The target is a GST C-terminal domain-containing protein from Microcoleaceae, and the sequence used here may represent a single domain of it. Its binding site is a mostly helical surface of aliphatic and aromatic side chains, interspersed with charged ones. The binder is a helical miniprotein of 86 residues.

Target sequence: MVIQVVRWQYQINSATVEQAKTRLQTAFEVLAVWKHQPYLVGDQISIADITAAALLSPLALIPEYREDYPWLFERIKEIHSLCQEPFPPGL

Starting binder sequence: SEKELEKILDLFEGFEEDSGISKDEVFEYALDALKRLKERFFGGDKKKAEEVFEKLKKQLEDDYKKYVKSPRDLLIIALEVILHAA

Predicted starting complex, target first:
């Protein structure tokens, strides 16, 4: 009984982790488009850029991440600038 | 790549201890940034910007309460929202 319950909880948690990882890998690949173009979708600013720049802005508080992923924070700054907003803290 | 994602998730795991900023403060900051940027994106159409913001805010708050146990989970939610928006 106890061993079966523990295995059931582990299986549910493992499946949730794998599903989350797969979706996160897909989302990260979308975000990685910023490495070589100014906008995530097409050639103009879109809701994807606005959402990414806002929700990822707290990452700028982490110095190691700024050093490791400069391409990300350059785009975040550019989107804030286009929206006439100050750069996020840390930038 | 999966390796880069794990690195990012690990950085967020230690964020509260390294920065002294709580996950609730980070979440509120992200929502405030979203509101400001959306108002500019819709060119000053405050009514339309407010409708879109409230829908996204409600979705984010529901996911926040349901899934967020650490700042790492905030990154997961942000990436999910970006996928939906694209």
């Amino acid at each position: 009984m106890v061993i079966q319950v523990v295995r059931w909880q582990y299986q549910i948690n493992s499946a949730t982790v794998e599903q989350a990882k797969t979706r996160l890998q897909t989302a990260f690949e979308v975000l990685a488009v910023w490495k070589h173009q100014p906008y995530l979708v097409g050639d103009q600013i879109s809701i994807a850029d606005i959402t990414a720049a806002a929700l990822l802005s707290p990452l700028a508080l982490i110095p190691e991440y700024r050093e490791d992923y400069p391409w990300l924070f350059e785009r975040i700054k550019e989107i804030h600038s286009l929206c006439q907003e100050p750069f996020p803290p840390g930038l | 790549s999966e390796k880069e994602l794990e690195k990012i998730l690990d950085l967020f795991e230690g964020f509260e201890e390294d920065s002294g900023i709580s996950k609730d403060e980070v979440f509120e900051y992200a929502l405030d940034a979203l509101k400001r940027l959306k108002e500019r994106f819709f060119g000053g159409d405050k009514k339309k910007a407010e409708e879109v913001f409230e829908k996204l805010k409600k979705q984010l708050e529901d996911d926040y309460k349901k899934y967020v146990k650490s700042p790492r989970d905030l990154l997961i939610i942000a990436l999910e929202v970006i996928l939906h928006a694209a």

Every structure and binding outcome described here comes from computational prediction, not from measurement. Each step makes one substitution in the binder and is compared with the parent sequence, meaning the best design up to that point.

Step 1, L79D, places a carboxylate in helix 4, where Leu79 rests against target Leu24. The variant ranks worse, and no reliable binding arrangement is predicted for it. A likely reason is the cost of stripping water from a charged group beside a nonpolar side chain.

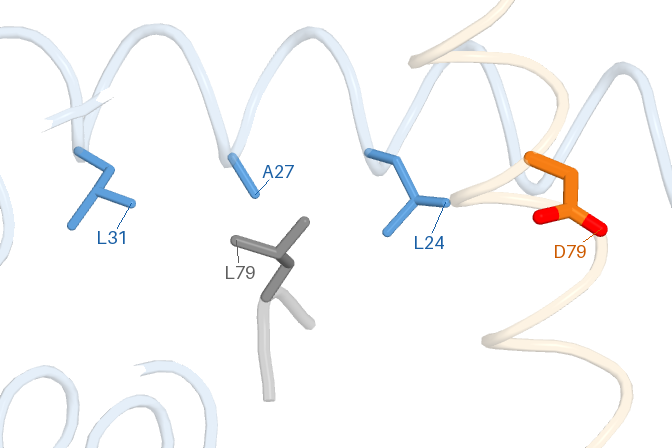
L79D near target Leu24, Ala27 and Leu31, with the old side chain in gray, the new one in orange and target residues in blue. Here and below, any dashes link polar atoms that lie close in one sampled model; the description keeps to bonds found in a majority of the models.

In step 2, L83W enlarges a helix 4 residue that contacts target Ala27. The substitution is predicted to be harmless but brings no gain, so it is not kept. Trp83 touches target Thr26 as well as Ala27, which suggests that there is room for a large ring but little need for one.

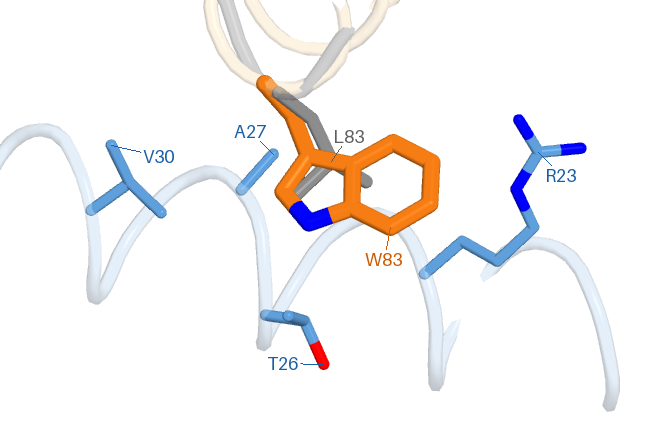
L83W beside target Arg23, Thr26, Ala27 and Val30.

Step 3 introduces E4Y in helix 1, where Glu4 lies against target Phe28. This design underperforms in silico. Its placement on the target is uncertain, and the contacts do not explain the loss, since tyrosine could in principle pair well with phenylalanine.

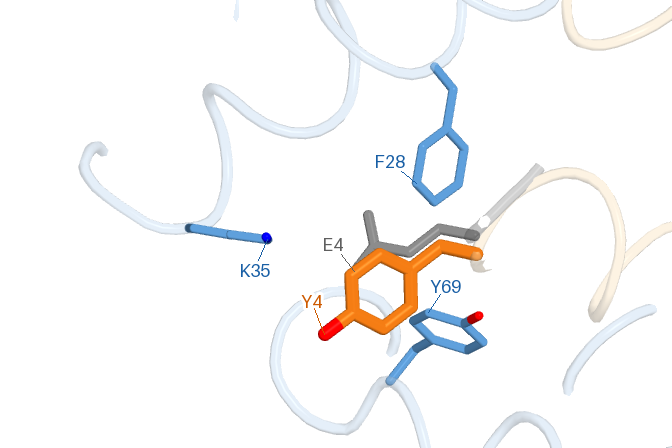
E4Y with target Phe28, Lys35 and Tyr69.

Step 4 is R40K in helix 2. Arg40 touches target Cys83, hydrogen bonds to its backbone and to target Gln84, and forms a salt bridge with target Glu85. The variant ranks level with the parent sequence, which is retained. Lys40 loses the hydrogen bonds but keeps the salt bridge and lies against target Cys83 and Glu85, so a long, positively charged side chain appears sufficient.

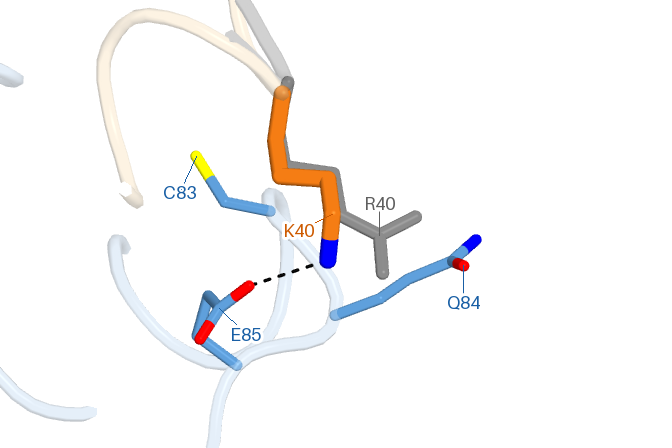
R40K next to target Cys83, Gln84 and Glu85.

With L79R, step 5 exchanges the leucine that meets target Leu24 for a long, basic residue. The result is expected to be a weaker binder, and its contacts cannot be assigned with confidence. Because both charges are unfavorable here, the loss of nonpolar character is a more plausible cause than the sign of the charge.

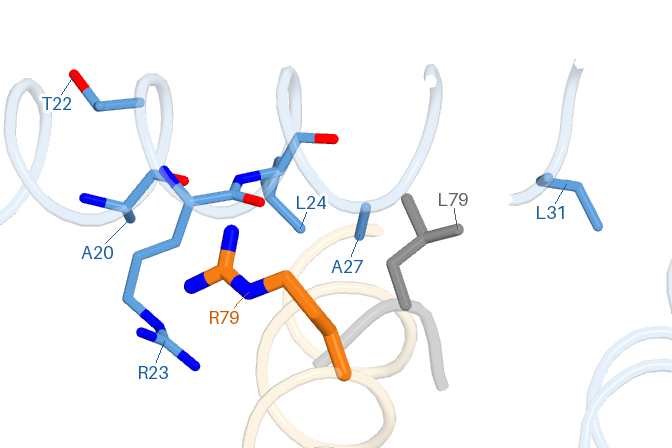
L79R among target Ala20, Arg23, Leu24 and Ala27.

Step 6, L37V, shortens a helix 2 residue that nestles among target Ile50, Ala53, Ala54, His80, Cys83 and Glu85. The change is computed to be unfavorable, and no well-defined complex emerges. Valine probably cannot reach as far into this pocket, and its branch near the backbone suits a helix less well.

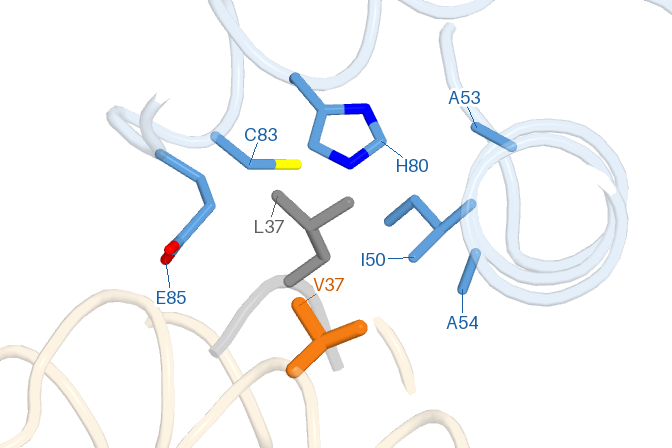
L37V with target Ile50, Ala53, Ala54, His80, Cys83 and Glu85.

In step 7, R36S alters the adjacent arginine, which lies along target Glu85 and forms a salt bridge with it. This substitution is predicted to be harmful and leaves the binding mode unresolved. Serine is short and neutral, so the loss of the charge pair is a reasonable explanation.

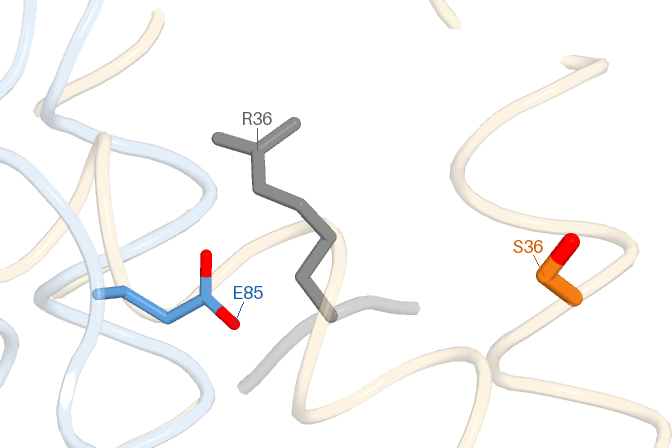
R36S opposite target Glu85.

Step 8 tests L37Y, putting an aromatic ring where leucine fills the space between target Ile50, Ala54, His80 and their neighbors. The variant ranks worse, with no dependable model of its interface. Tyrosine may be too bulky or too polar; together with the valine result, this suggests a pocket closely matched to leucine.

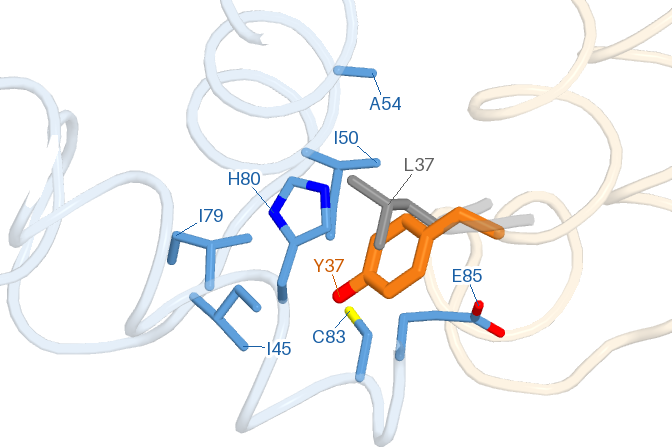
L37Y near target Ile50, Ala54, His80, Cys83 and Glu85.

Step 9 makes F12V in helix 1, where Phe12 leans on target Leu59. In silico, the variant underperforms the parent sequence, and it cannot be placed confidently on the target. The smaller side chain presumably leaves a gap where the ring covers nonpolar surface.

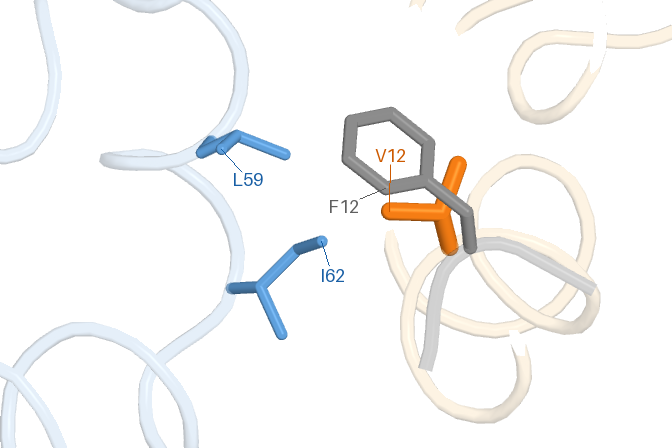
F12V facing target Leu59 and Ile62.

Step 10, L11W, changes the neighboring leucine, which contacts target Tyr65. The ranking is essentially unchanged, and the substitution is not carried forward. Trp11 reaches target Leu59, Tyr65 and Tyr69 and makes a backbone hydrogen bond to Tyr65, while binder Phe15 loses its contact with target Leu61. These gains and losses may cancel.

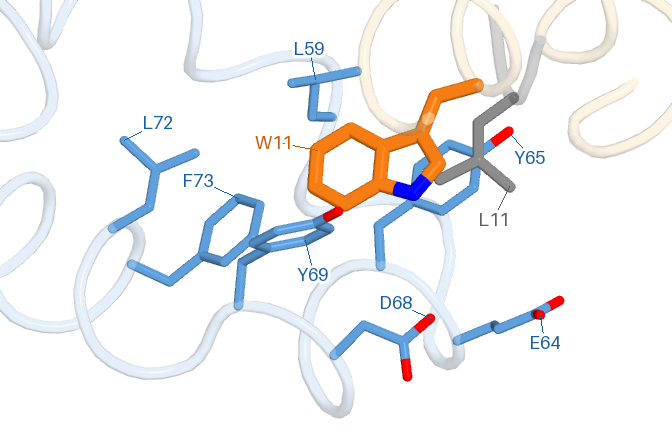
L11W with target Leu59, Glu64, Tyr65 and Tyr69.

In step 11, L34Q puts an amide in helix 2 in place of a leucine that sits against target Ala54. The substitution is computed to be unfavorable, and the bound geometry is uncertain. Glutamine is well tolerated in helices, so its polarity at a nonpolar contact is the likelier problem.

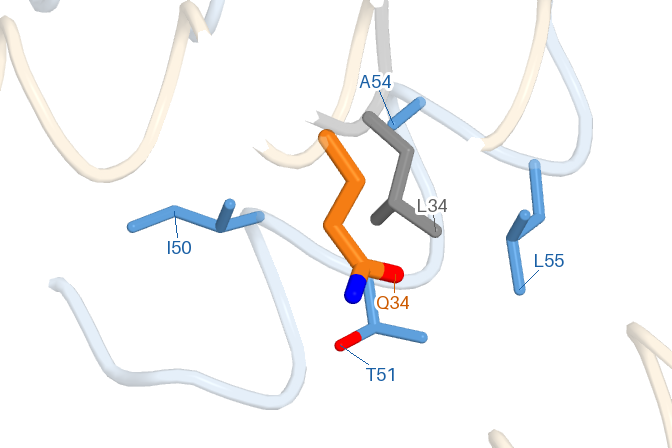
L34Q beside target Ile50, Thr51, Ala54 and Leu55.

Step 12, L34P, replaces the same partner of target Ala54 with proline. This variant is also expected to be a weaker binder and yields no trustworthy complex. Proline lacks the backbone amide hydrogen used in helical hydrogen bonding, so it probably distorts helix 2 in addition to removing the leucine contact.

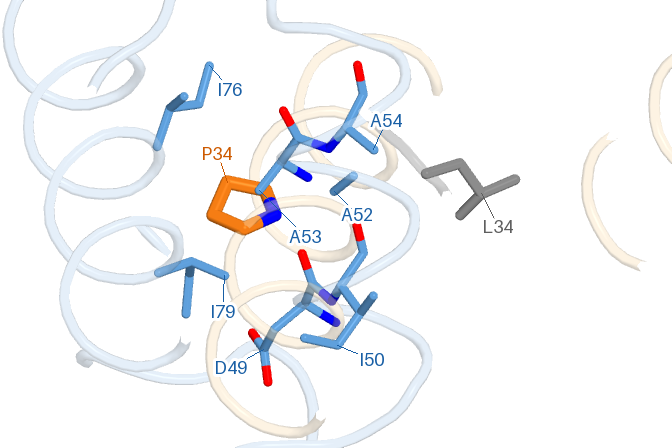
L34P near target Ile50, Ala52, Ala53 and Ala54.

Step 13 introduces A78F in helix 4, where the methyl group of Ala78 touches target Leu55. The variant ranks far better and becomes the parent sequence. Phe78 has the same partner, but its ring probably fills the space between the binder helices and target Leu55 more completely. Elsewhere, binder Glu4 gains a contact with target Tyr69, binder Ile8 a backbone hydrogen bond to target Tyr65, and binder Leu11 a contact with target Glu64, while binder Val81 parts from target Thr51. These shifts suggest that the binder as a whole settles somewhat differently.

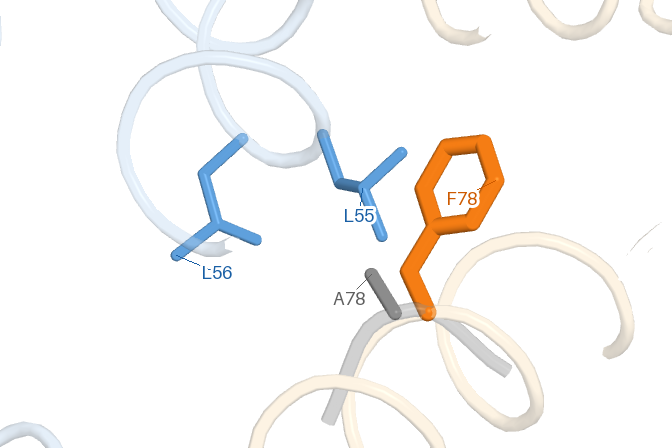
A78F against target Leu55 and Leu56.

Step 14 applies L34W to this new parent sequence, in which Leu34 contacts target Thr51 and Ala54. The effect is computed to be neutral, and leucine stays. Trp34 spreads over target Ile50, Thr51, Ala54 and Leu55 and hydrogen bonds to Thr51, while binder Ala85 picks up target Ala48. Although glutamine and proline are compared with a different parent sequence, the series suggests that this position needs a hydrophobic, helix-compatible residue and gains little from extra bulk.

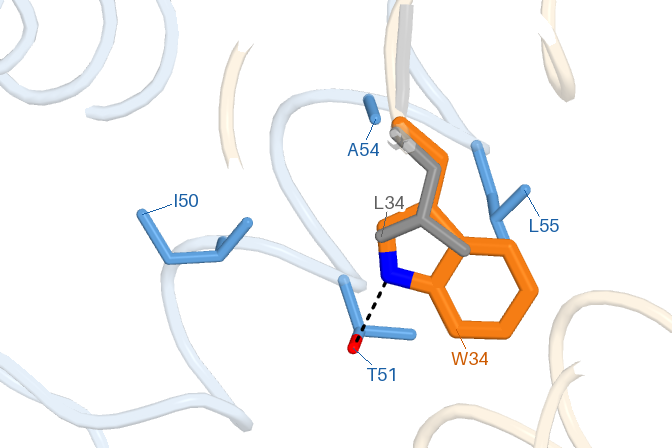
L34W with target Ile50, Thr51, Ala54 and Leu55.

Step 15 is I8F in helix 1. Ile8 touches target Phe28, Tyr65 and Tyr69 and has a backbone hydrogen bond to Tyr65. The substitution is predicted to be helpful and joins A78F in the parent sequence. Phe8 preserves those interactions and extends to target Leu59 and Leu72, and binder Leu75 now meets target Leu59 too. The ring likely fills this aromatic-lined hollow better than isoleucine does.

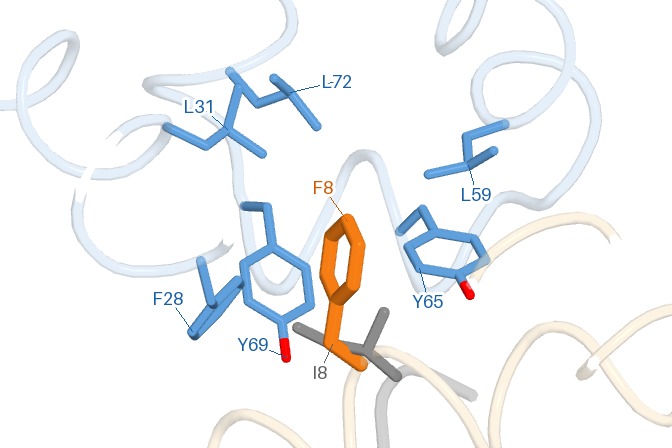
I8F among target Phe28, Leu31, Leu59, Tyr65, Tyr69 and Leu72.

In step 16, V26A trims a helix 2 residue that rests on target Pro58. The variant ranks about the same, leaving the parent sequence as it is. Ala26 still touches that proline, binder Phe15 joins it there, and binder Ser19 and Ile21 gain contacts with target Leu61. Small adjustments by these neighbors may compensate for the lost volume.

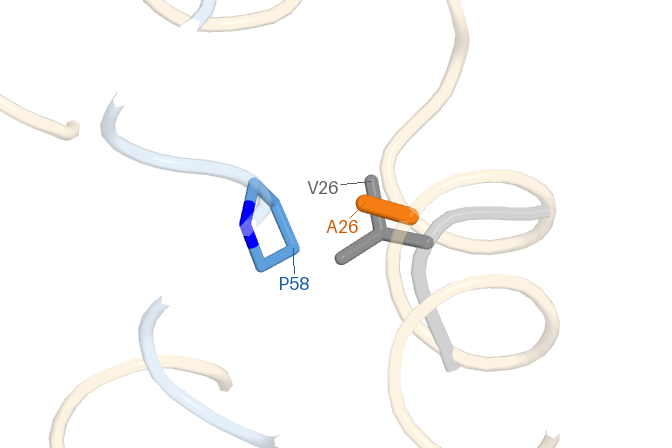
V26A next to target Pro58.

Step 17, S19T, adds a methyl group to a helix 1 serine that has no persistent contact with the target. The change is predicted to be neither helpful nor harmful and is not adopted. Thr19 only grazes target Leu61 and Ile62, so the position is probably peripheral. Elsewhere, binder Phe42 and Leu79 gain contacts with target Ile47 and Leu24, respectively, and binder Tyr29 loses target Pro89.

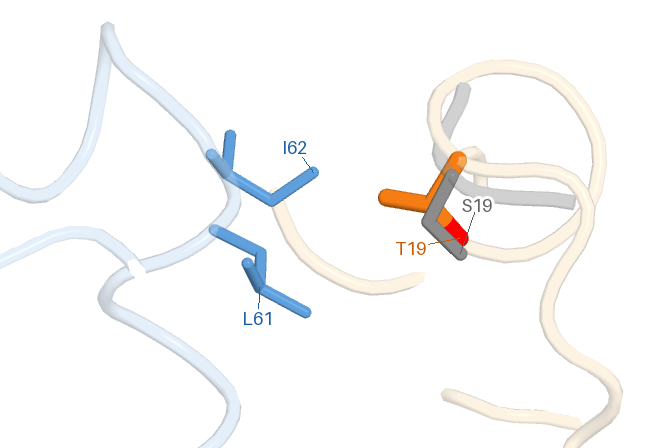
S19T near target Leu61 and Ile62.

The best design of the series is I8F/A78F. It ranks far better than the starting binder, and its interface is predicted with confidence.

Final binder sequence: SEKELEKFLDLFEGFEEDSGISKDEVFEYALDALKRLKERFFGGDKKKAEEVFEKLKKQLEDDYKKYVKSPRDLLIIFLEVILHAA

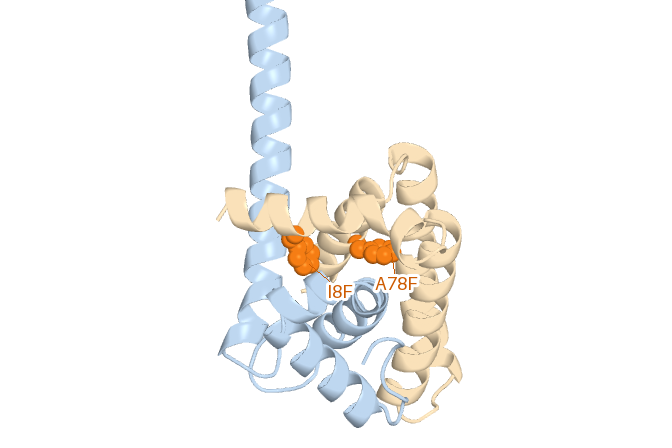
The whole I8F/A78F complex, with the target in pale blue, the binder in pale orange and the substituted side chains as orange spheres.

Against this target, the predictions favor a broad hydrophobic face built from binder helices 1, 2 and 4. They favor phenylalanine at position 78, over target Leu55, and at position 8, in the hollow lined by target Phe28, Leu59, Tyr65, Tyr69 and Leu72. They also prefer the large ring of Phe12 on target Leu59, leucine at position 37 in the pocket around target Ala54 and His80, and hydrophobic residues at positions 34 and 79. Opposite target Glu85, positive charge appears useful, with arginine at position 36 and either arginine or lysine at position 40.

Binder positions 11, 19, 26 and 83 tolerate the substitutions tried without benefiting, so added contacts alone do not ensure a better ranking. The predictions argue against a charge at position 79, glutamine or proline at 34, valine or tyrosine at 37, shortened side chains at 12 and 36, and tyrosine at 4.